# Mutational analysis of a nanobody against a family 2 glycosyltransferase

The target is a bacterial glycosyltransferase family 2 protein.

Target sequence: MASIIIPAHNEAAVIERTLRTVVPMLAEEDELILVANGCTDDTAGIARRYEPQVRVIETDVASKPHALNLGDQAARSFPRIYLDADIELKPEALPRLKAALQAETYLRPPPTR

Starting nanobody, numbered sequentially rather than by an antibody scheme: QVQLVESGGGLVQPGGSLRLSCAASGFTVSSYDVGWFRQDPGKEREFVAALFKGGKITAYADSVKGRFTISRDNAKNTLYLQMNNPKPEDTAVYYCARIDVGSEDDPYIPYYYWGQGTQVTVSS

The two are predicted to dock like this:
């Protein structure tokens, strides 16, 4: 279970690619929140095509810290995972990221090549 | 040899600030997933914050969100945890870790290289 937050400022050229990659990797209990901050392009409009899987928040303030705060206020789950809007993720990357956040007290060497 | 050495722990007042450092050797911090974890005596080690390779993904636990910030300095090959507005419940041993999420054969099993830990105590 996680809340994924994407702050986006004028990312219309790339945001659909990012969402097409991320949305299929969401588990049922995950949520994805995109905050379009101070956008003058169609970033928010493109992102709204992915509702309800993507929750879209708009603000006139072009500030990444403000966008992250709005995303956090809307988010309901932890951990909080913050993705840049232009991220290129490999298939299965989100489950692998979530696995990395589980603590283990044991150290195991990498597999031998 | 992969090695992580934490420093900067100590006593801090509630509402103050403290910055933990993790000097890495044997690997380049920017090329691997790295993070901070913490542990109370008798409890399991818990996630605090992570910075994923490439620098475009960060993650935070509920207990520290909005107060702690993970960052790195590539020139110094060092990972940081900035602890603002610490609370008594943040008292713990803090560990820096390199996180290797498994190979093609076991892609969801994490492997950790741990530092020795640094004690942070938040007085009341």
């Amino acid at each position: 279970m996680a809340s994924i937050i994407i702050p986006a400022h004028n990312e219309a050229a790339v945001i659909e690619r990012t969402l097409r990659t991320v949305v299929p990797m969401l588990a049922e209990e995950d949520e994805l929140i995109l905050v379009a901050n101070g956008c003058t392009d169609d970033t928010a409009g493109i992102a709204r095509r992915y509702e309800p899987q993507v929750r879209v928040i708009e603000t006139d303030v072009a500030s990444k810290p403000h966008a992250l705060n709005l995303g956090d206020q809307a988010a309901r789950s932890f951990p909080r995972i913050y993705l840049d809007a232009d991220i290129e993720l490999k298939p299965e990357a989100l489950p692998r990221l979530k696995a990395a956040l589980q603590a283990e007290t044991y150290l195991r060497p990498p597999p031998t090549r | 040899q992969v090695q992580l050495v934490e420093s900067g722990g100590g006593l801090v007042q509630p509402g103050g600030s403290l910055r933990l450092s993790c000097a890495a050797s044997g690997f380049t911090v920017s090329s691997y997933d790295v993070g901070w974890f913490r542990q109370d005596p008798g409890k399991e080690r818990e996630f605090v914050a992570a910075l994923f390779k490439g620098g475009k993904i960060t993650a935070y636990a509920d207990s520290v969100k909005g107060r702690f910030t993970i960052s790195r300095d590539n020139a110094k090959n060092t990972l940081y945890l900035q602890m603002n507005n610490p609370k008594p419940e943040d008292t713990a041993v803090y560990y820096c870790a390199r996180i290797d999420v498994g190979s093609e054969d076991d892609p969801y099993i994490p492997y950790y290289y741990w530092g020795q830990g640094t004690q942070v105590t938040v007085s009341s």

All structures and effects come from comparing computed models, and none is measured.

Round 1. The reading on A59M with D106E is a large loss in predicted affinity. Binder A59, in CDR2, rests against target I81 and L101, whereas binder D106 has no stable contact. The variant cannot be placed reliably. Methionine may crowd the site, but the two mutations are not separated.

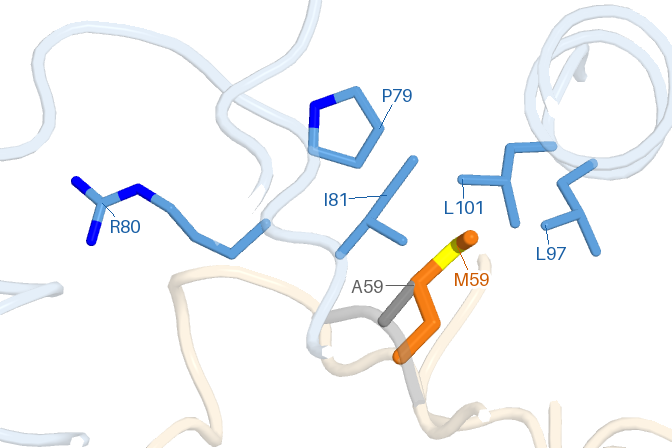
A59M near target I81 and L101, with the old side chain gray, the new one orange and target residues blue. These views use one predicted model apiece and draw its polar contacts as dashes; the text counts only contacts that most of the models share.

Round 2. For Y112R, the computed verdict is strongly destabilizing for binding. This CDR3 tyrosine lies against target A103, and arginine leaves no dependable binding mode, suggesting that a flexible, charged side chain cannot replace the ring.

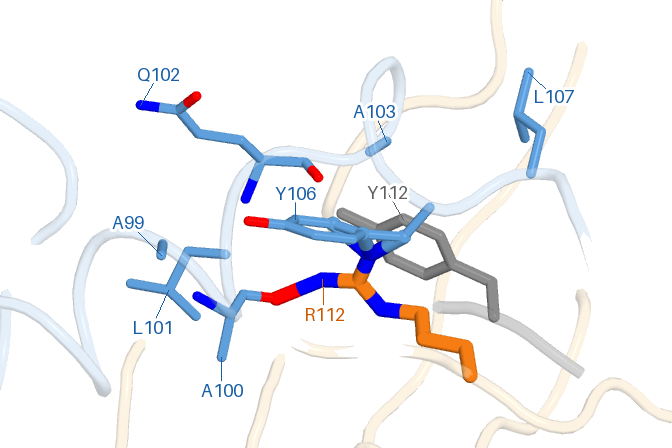
Y112R near target A100, A103 and Y106.

Round 3. If the binder undergoes I99L and S103D, its complex is predicted to form about as readily. Binder position 99 loses target A100, and position 103 has no persistent partner either way. The nanobody shifts, and new framework contacts with target Y106 and L107 may offset its losses. The template is unchanged.

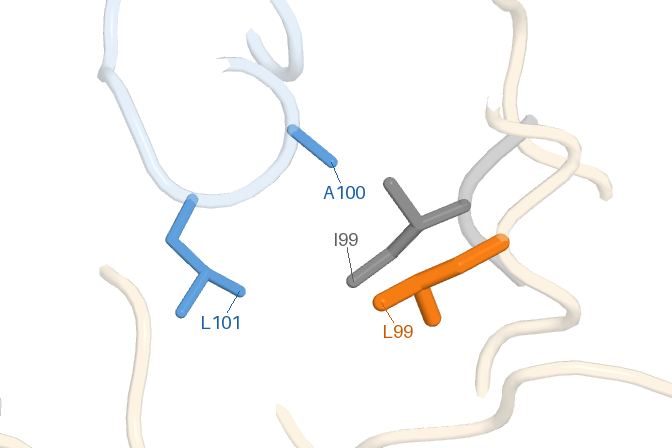
I99L beside target A100 and L101.

Round 4. G102Q probably makes no real difference to modelled affinity. The CDR3 glycine only grazes target R96 and glutamine finds no lasting partner, so little is exchanged. The mutation is not retained.

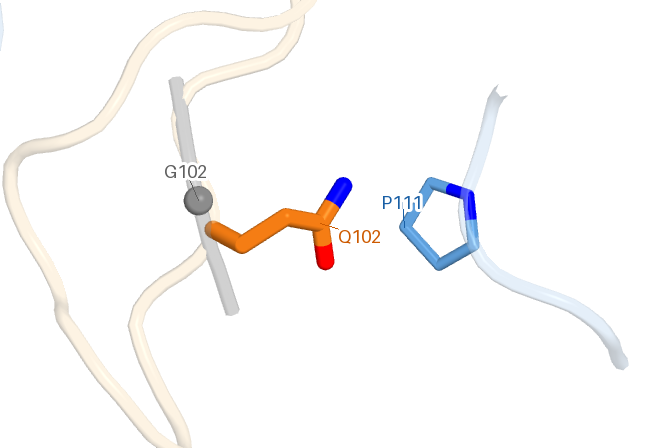
G102Q with target P111.

Round 5. The change Y111R is predicted to be strongly stabilizing for binding, and the variant becomes the template. Tyrosine lies against target R108, whereas arginine sits near the like-charged target R113, which does not explain the gain. The benefit may arise in the framework: binder F37 moves from target A103 to Y106, binder F47 gains a backbone hydrogen bond with that tyrosine, and binder E44 meets target L107.

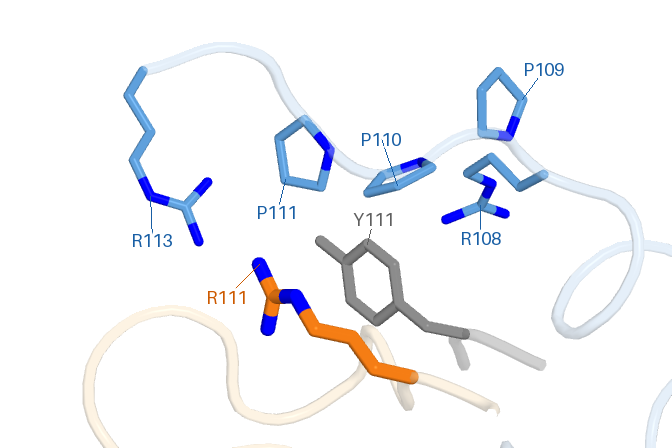
Y111R near target R108, P110 and R113.

Round 6. With A50V and P110F, the complex is expected to form far less readily. Binder A50 brushes target L101, and binder P110 sits on target A100 and T105. No reliable placement emerges for the variant. Both side chains grow, so either could obstruct this patch.

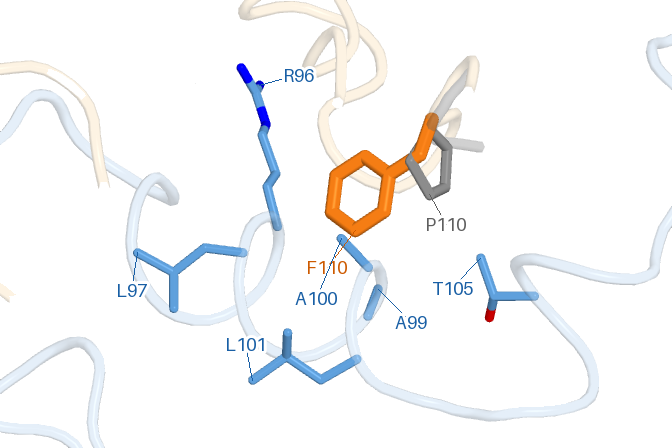
P110F laid onto the template's pose, near target A100, L101 and T105.

Round 7. I57L reads as a large loss in predicted affinity. This CDR2 isoleucine nestles among target L83, I87 and L97, and the leucine variant yields no convincing complex. Since size and hydrophobicity hardly change, the site probably selects for isoleucine's β-branched shape.

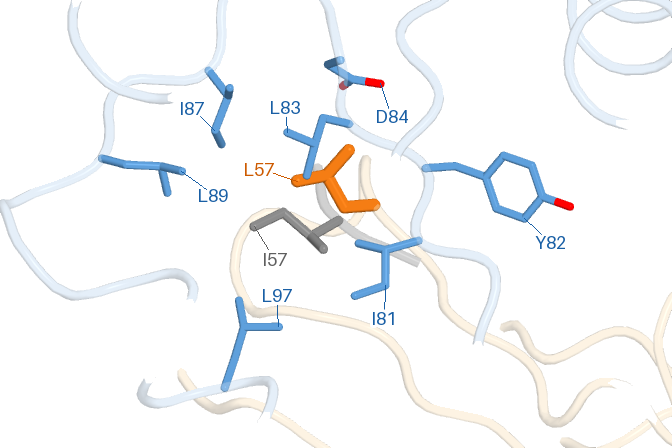
I57L laid onto the template's pose, among target L83, I87 and L97.

Round 8. The verdict on P107Q with R111Y is destabilizing for modelled binding. Binder position 107 releases target R96, while the restored tyrosine meets target R108 and P111. The framework contacts with target Y106 and L107 gained in round 5 disappear, consistent with binder R111 favoring them indirectly.

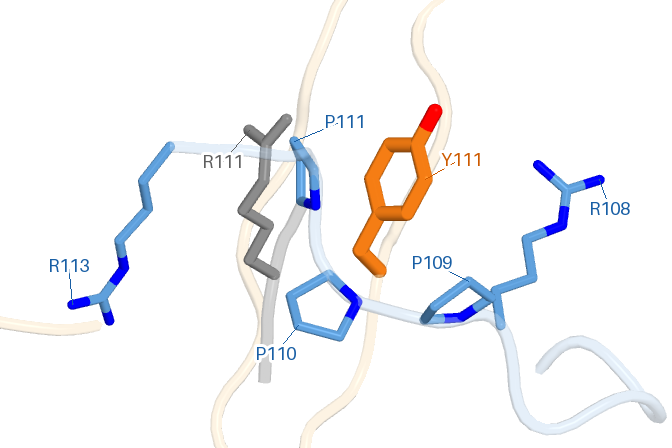
R111Y near target R108, P111 and R113.

Round 9. If the binder takes D106K, its complex is predicted to form less readily. Aspartate has no regular partner, and lysine adds a salt bridge to target E92. However, framework contacts with target Y106 and L107 are lost, which may outweigh the new charge pair.

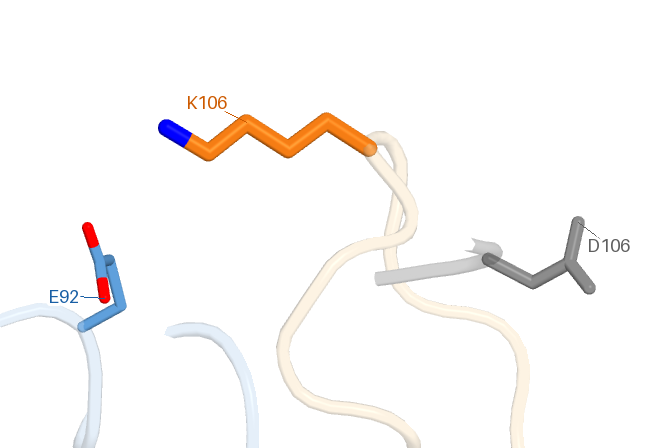
D106K and target E92, with the old binder laid onto the new pose.

Round 10. Y108R with R111Y probably brings a large loss in modelled affinity. Binder Y108 hydrogen-bonds to target E92 and lies along P95 and R96, whereas arginine only skims target E92 and A99. The tyrosine at binder position 111 meets target P110 and P111, and some framework contacts lapse. Either mutation may contribute.

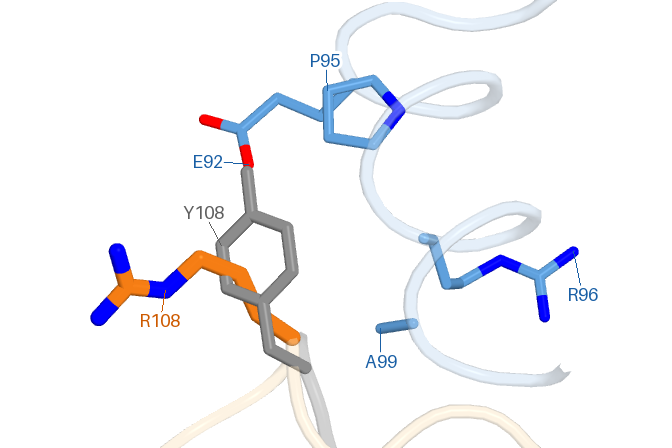
Y108R near target E92, P95, R96 and A99.

Round 11. For A50P with K53G, the predicted verdict is strongly destabilizing for binding. Proline touches target L101 more fully than alanine, and glycine brushes target I87 where lysine is unengaged. However, binder Y60 loses its backbone pairing with target R80 and its contact with target Y82. Proline restricts a backbone and glycine loosens it, so either may disturb the alignment of CDR2.

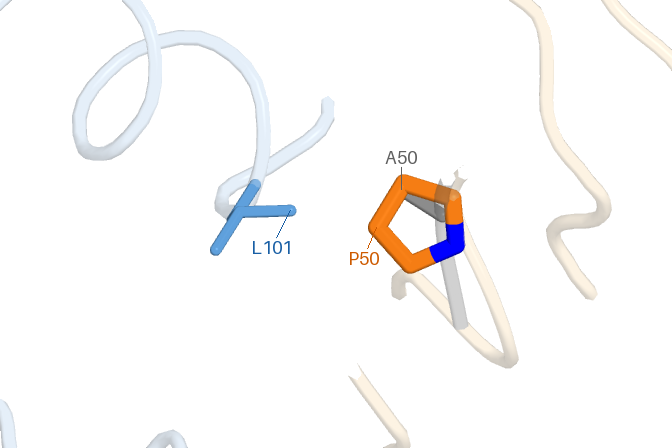
A50P beside target L101.

Round 12. With K53Y and I109V, the complex is expected to form more readily, and both mutations join R111 in the template. Unlike lysine, binder Y53 covers target I87, L89 and A93 and hydrogen-bonds to the backbone of target K90. Binder position 109 gives up target P111. The hydrophobic ring with its polar tip is the likelier source of the gain, although it is not tested alone.

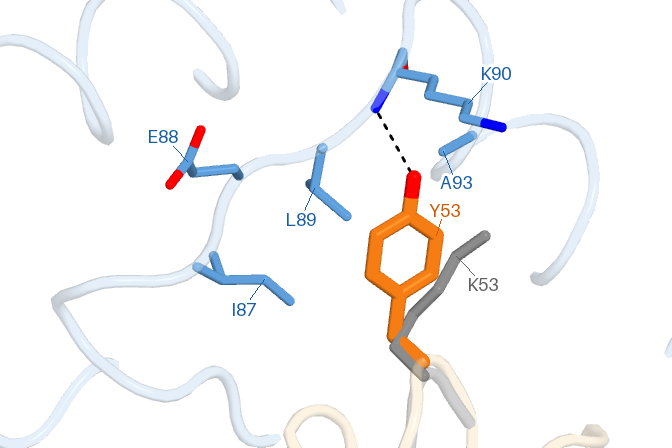
K53Y among target I87, L89, K90 and A93.

Round 13. The reading on R111Y with Y112L is a loss in predicted affinity. In this template, binder Y112 hydrogen-bonds to the backbone of target A100 and leans on T105 and Y106; leucine does neither. Binder Y111, replacing a now unengaged arginine, hydrogen-bonds to target R108, but framework contacts with target Y106 and L107 are lost.

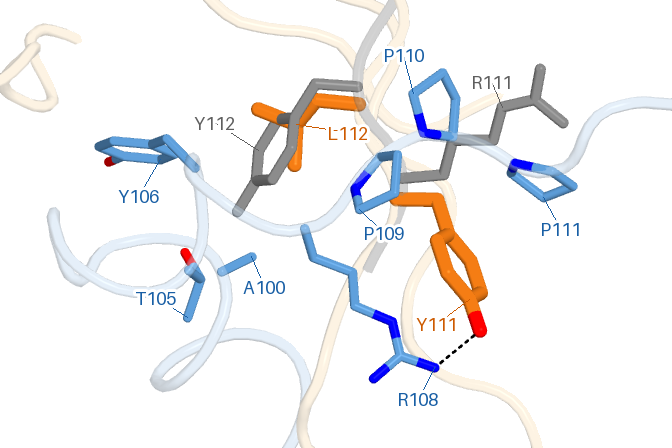
Y112L and R111Y near target A100, T105, Y106 and R108.

Round 14. The change Y112T is computed to be strongly destabilizing for binding. Threonine touches target L107 but keeps none of the tyrosine's contacts, and binder F47 lets go of target Y106. A hydroxyl on so short a side chain probably cannot reach the backbone of target A100.

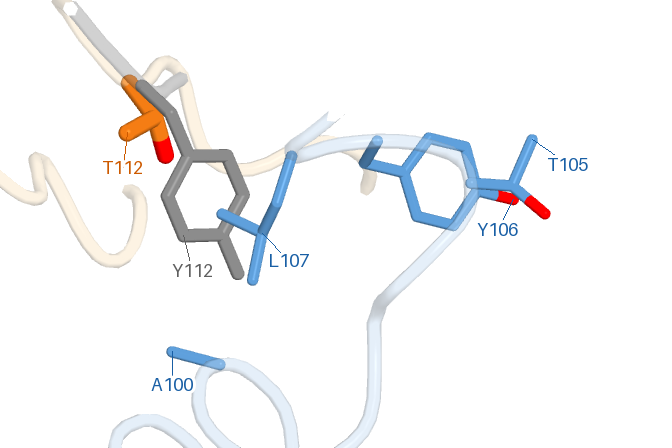
Y112T near target A100, T105, Y106 and L107.

Round 15. If the binder undergoes I57P, its complex is predicted to form far less readily. No trustworthy arrangement is found. Like leucine, proline presumably fails to match isoleucine's fit against target L83, I87 and L97, and it may also distort the neighboring backbone pairing.

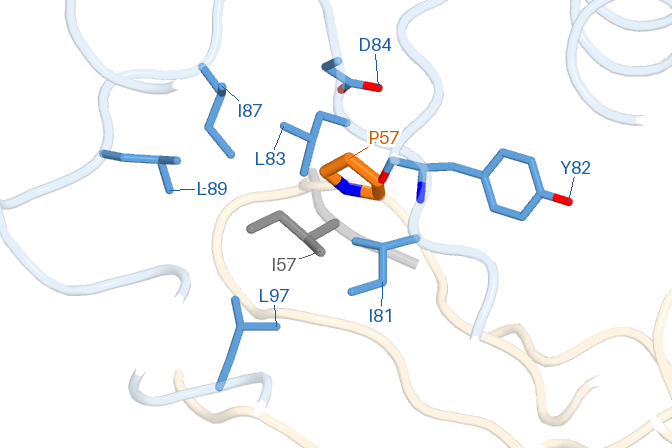
I57P laid onto the template's pose, among target L83, I87 and L97.

Round 16. K56I with Y108H reads as a probable loss in modelled affinity. Isoleucine still touches target D84 and I87 but lacks lysine's salt bridge to target D86 and its backbone hydrogen bond with D84. Histidine retains none of the tyrosine's hold on target E92, P95 and R96. The cost cannot be assigned to one site.

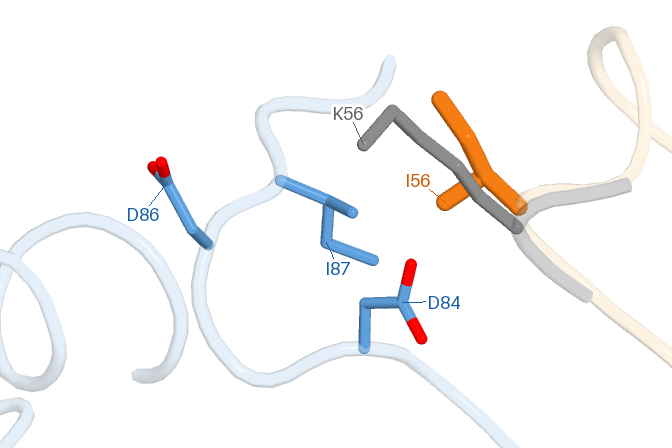
K56I beside target D84, D86 and I87.

Round 17. For Y112Q, the verdict is strongly destabilizing for predicted binding. Glutamine keeps no contact with target A100, T105 or Y106, and hydrogen bonds from binder F47 and Y108 also vanish. Together with the arginine, leucine and threonine variants, this suggests that neither polarity nor hydrophobicity alone replaces tyrosine.

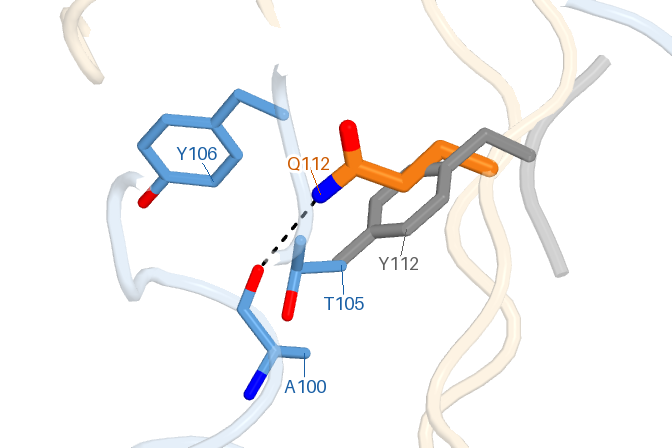
Y112Q near target A100, T105 and Y106.

Round 18. With F52L, the complex is expected to form about as readily. Leucine keeps target L97 but loses L101, while binder Y53 picks up target E88 and L97. A smaller hydrophobic residue appears tolerable, perhaps because its neighbor adjusts. The template keeps phenylalanine.

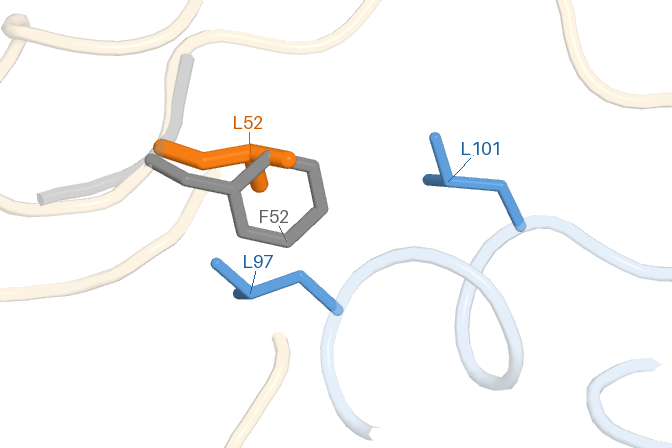
F52L beside target L97 and L101.

Round 19. P110I probably brings a loss in predicted affinity. Isoleucine keeps proline's contacts with target A100 and T105, adds A99, E104 and L107, and pairs with the T105 backbone. Yet binder F37, E44 and F47 lose contacts with target Y106 and L107, so the local gain seems to come at the framework's expense.

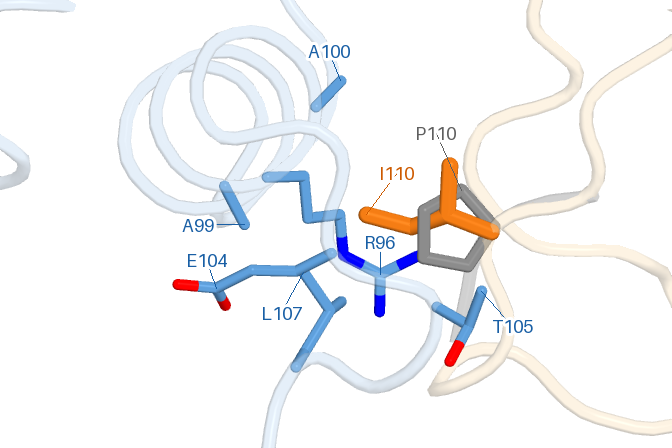
P110I near target A99, A100, E104, T105 and L107.

The best design is that of round 12, which carries K53Y, I109V and Y111R and is predicted to bind far better than the starting nanobody.

Final sequence: QVQLVESGGGLVQPGGSLRLSCAASGFTVSSYDVGWFRQDPGKEREFVAALFYGGKITAYADSVKGRFTISRDNAKNTLYLQMNNPKPEDTAVYYCARIDVGSEDDPYVPRYYWGQGTQVTVSS

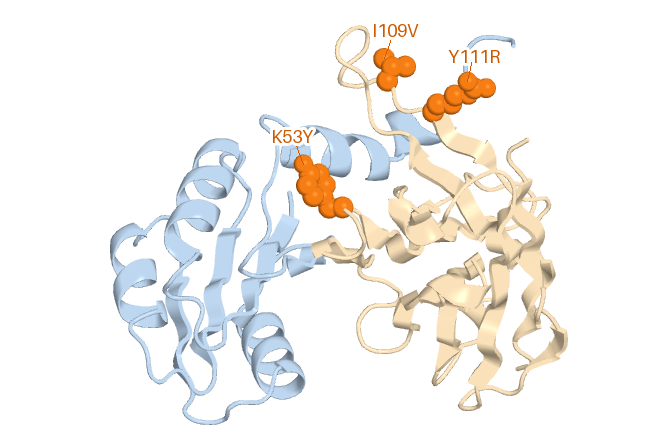
The final complex, with the target pale blue, the binder pale orange and side chains that differ from the start as orange spheres.

The predictions favor a binder whose K56, T58 and Y60 pair backbone to backbone with target D84, Y82 and R80, flanked by salt bridges from binder K56 and K65 to target D86 and D72. In CDR2, they favor isoleucine at 57, a hydrophobic residue at 52 and probably tyrosine at 53. In CDR3, they favor tyrosine at 112, probably tyrosine at 108, proline at 110 and arginine at 111. That arginine appears to act indirectly, helping binder F37, E44 and F47 engage target Y106 and L107.

The models disfavor replacing binder I57 or Y112 and, less certainly because those mutations come in pairs, enlarging binder A50 or A59. An added salt bridge or extra packing in CDR3 is not predicted to help when the framework loses its grip on target Y106 and L107.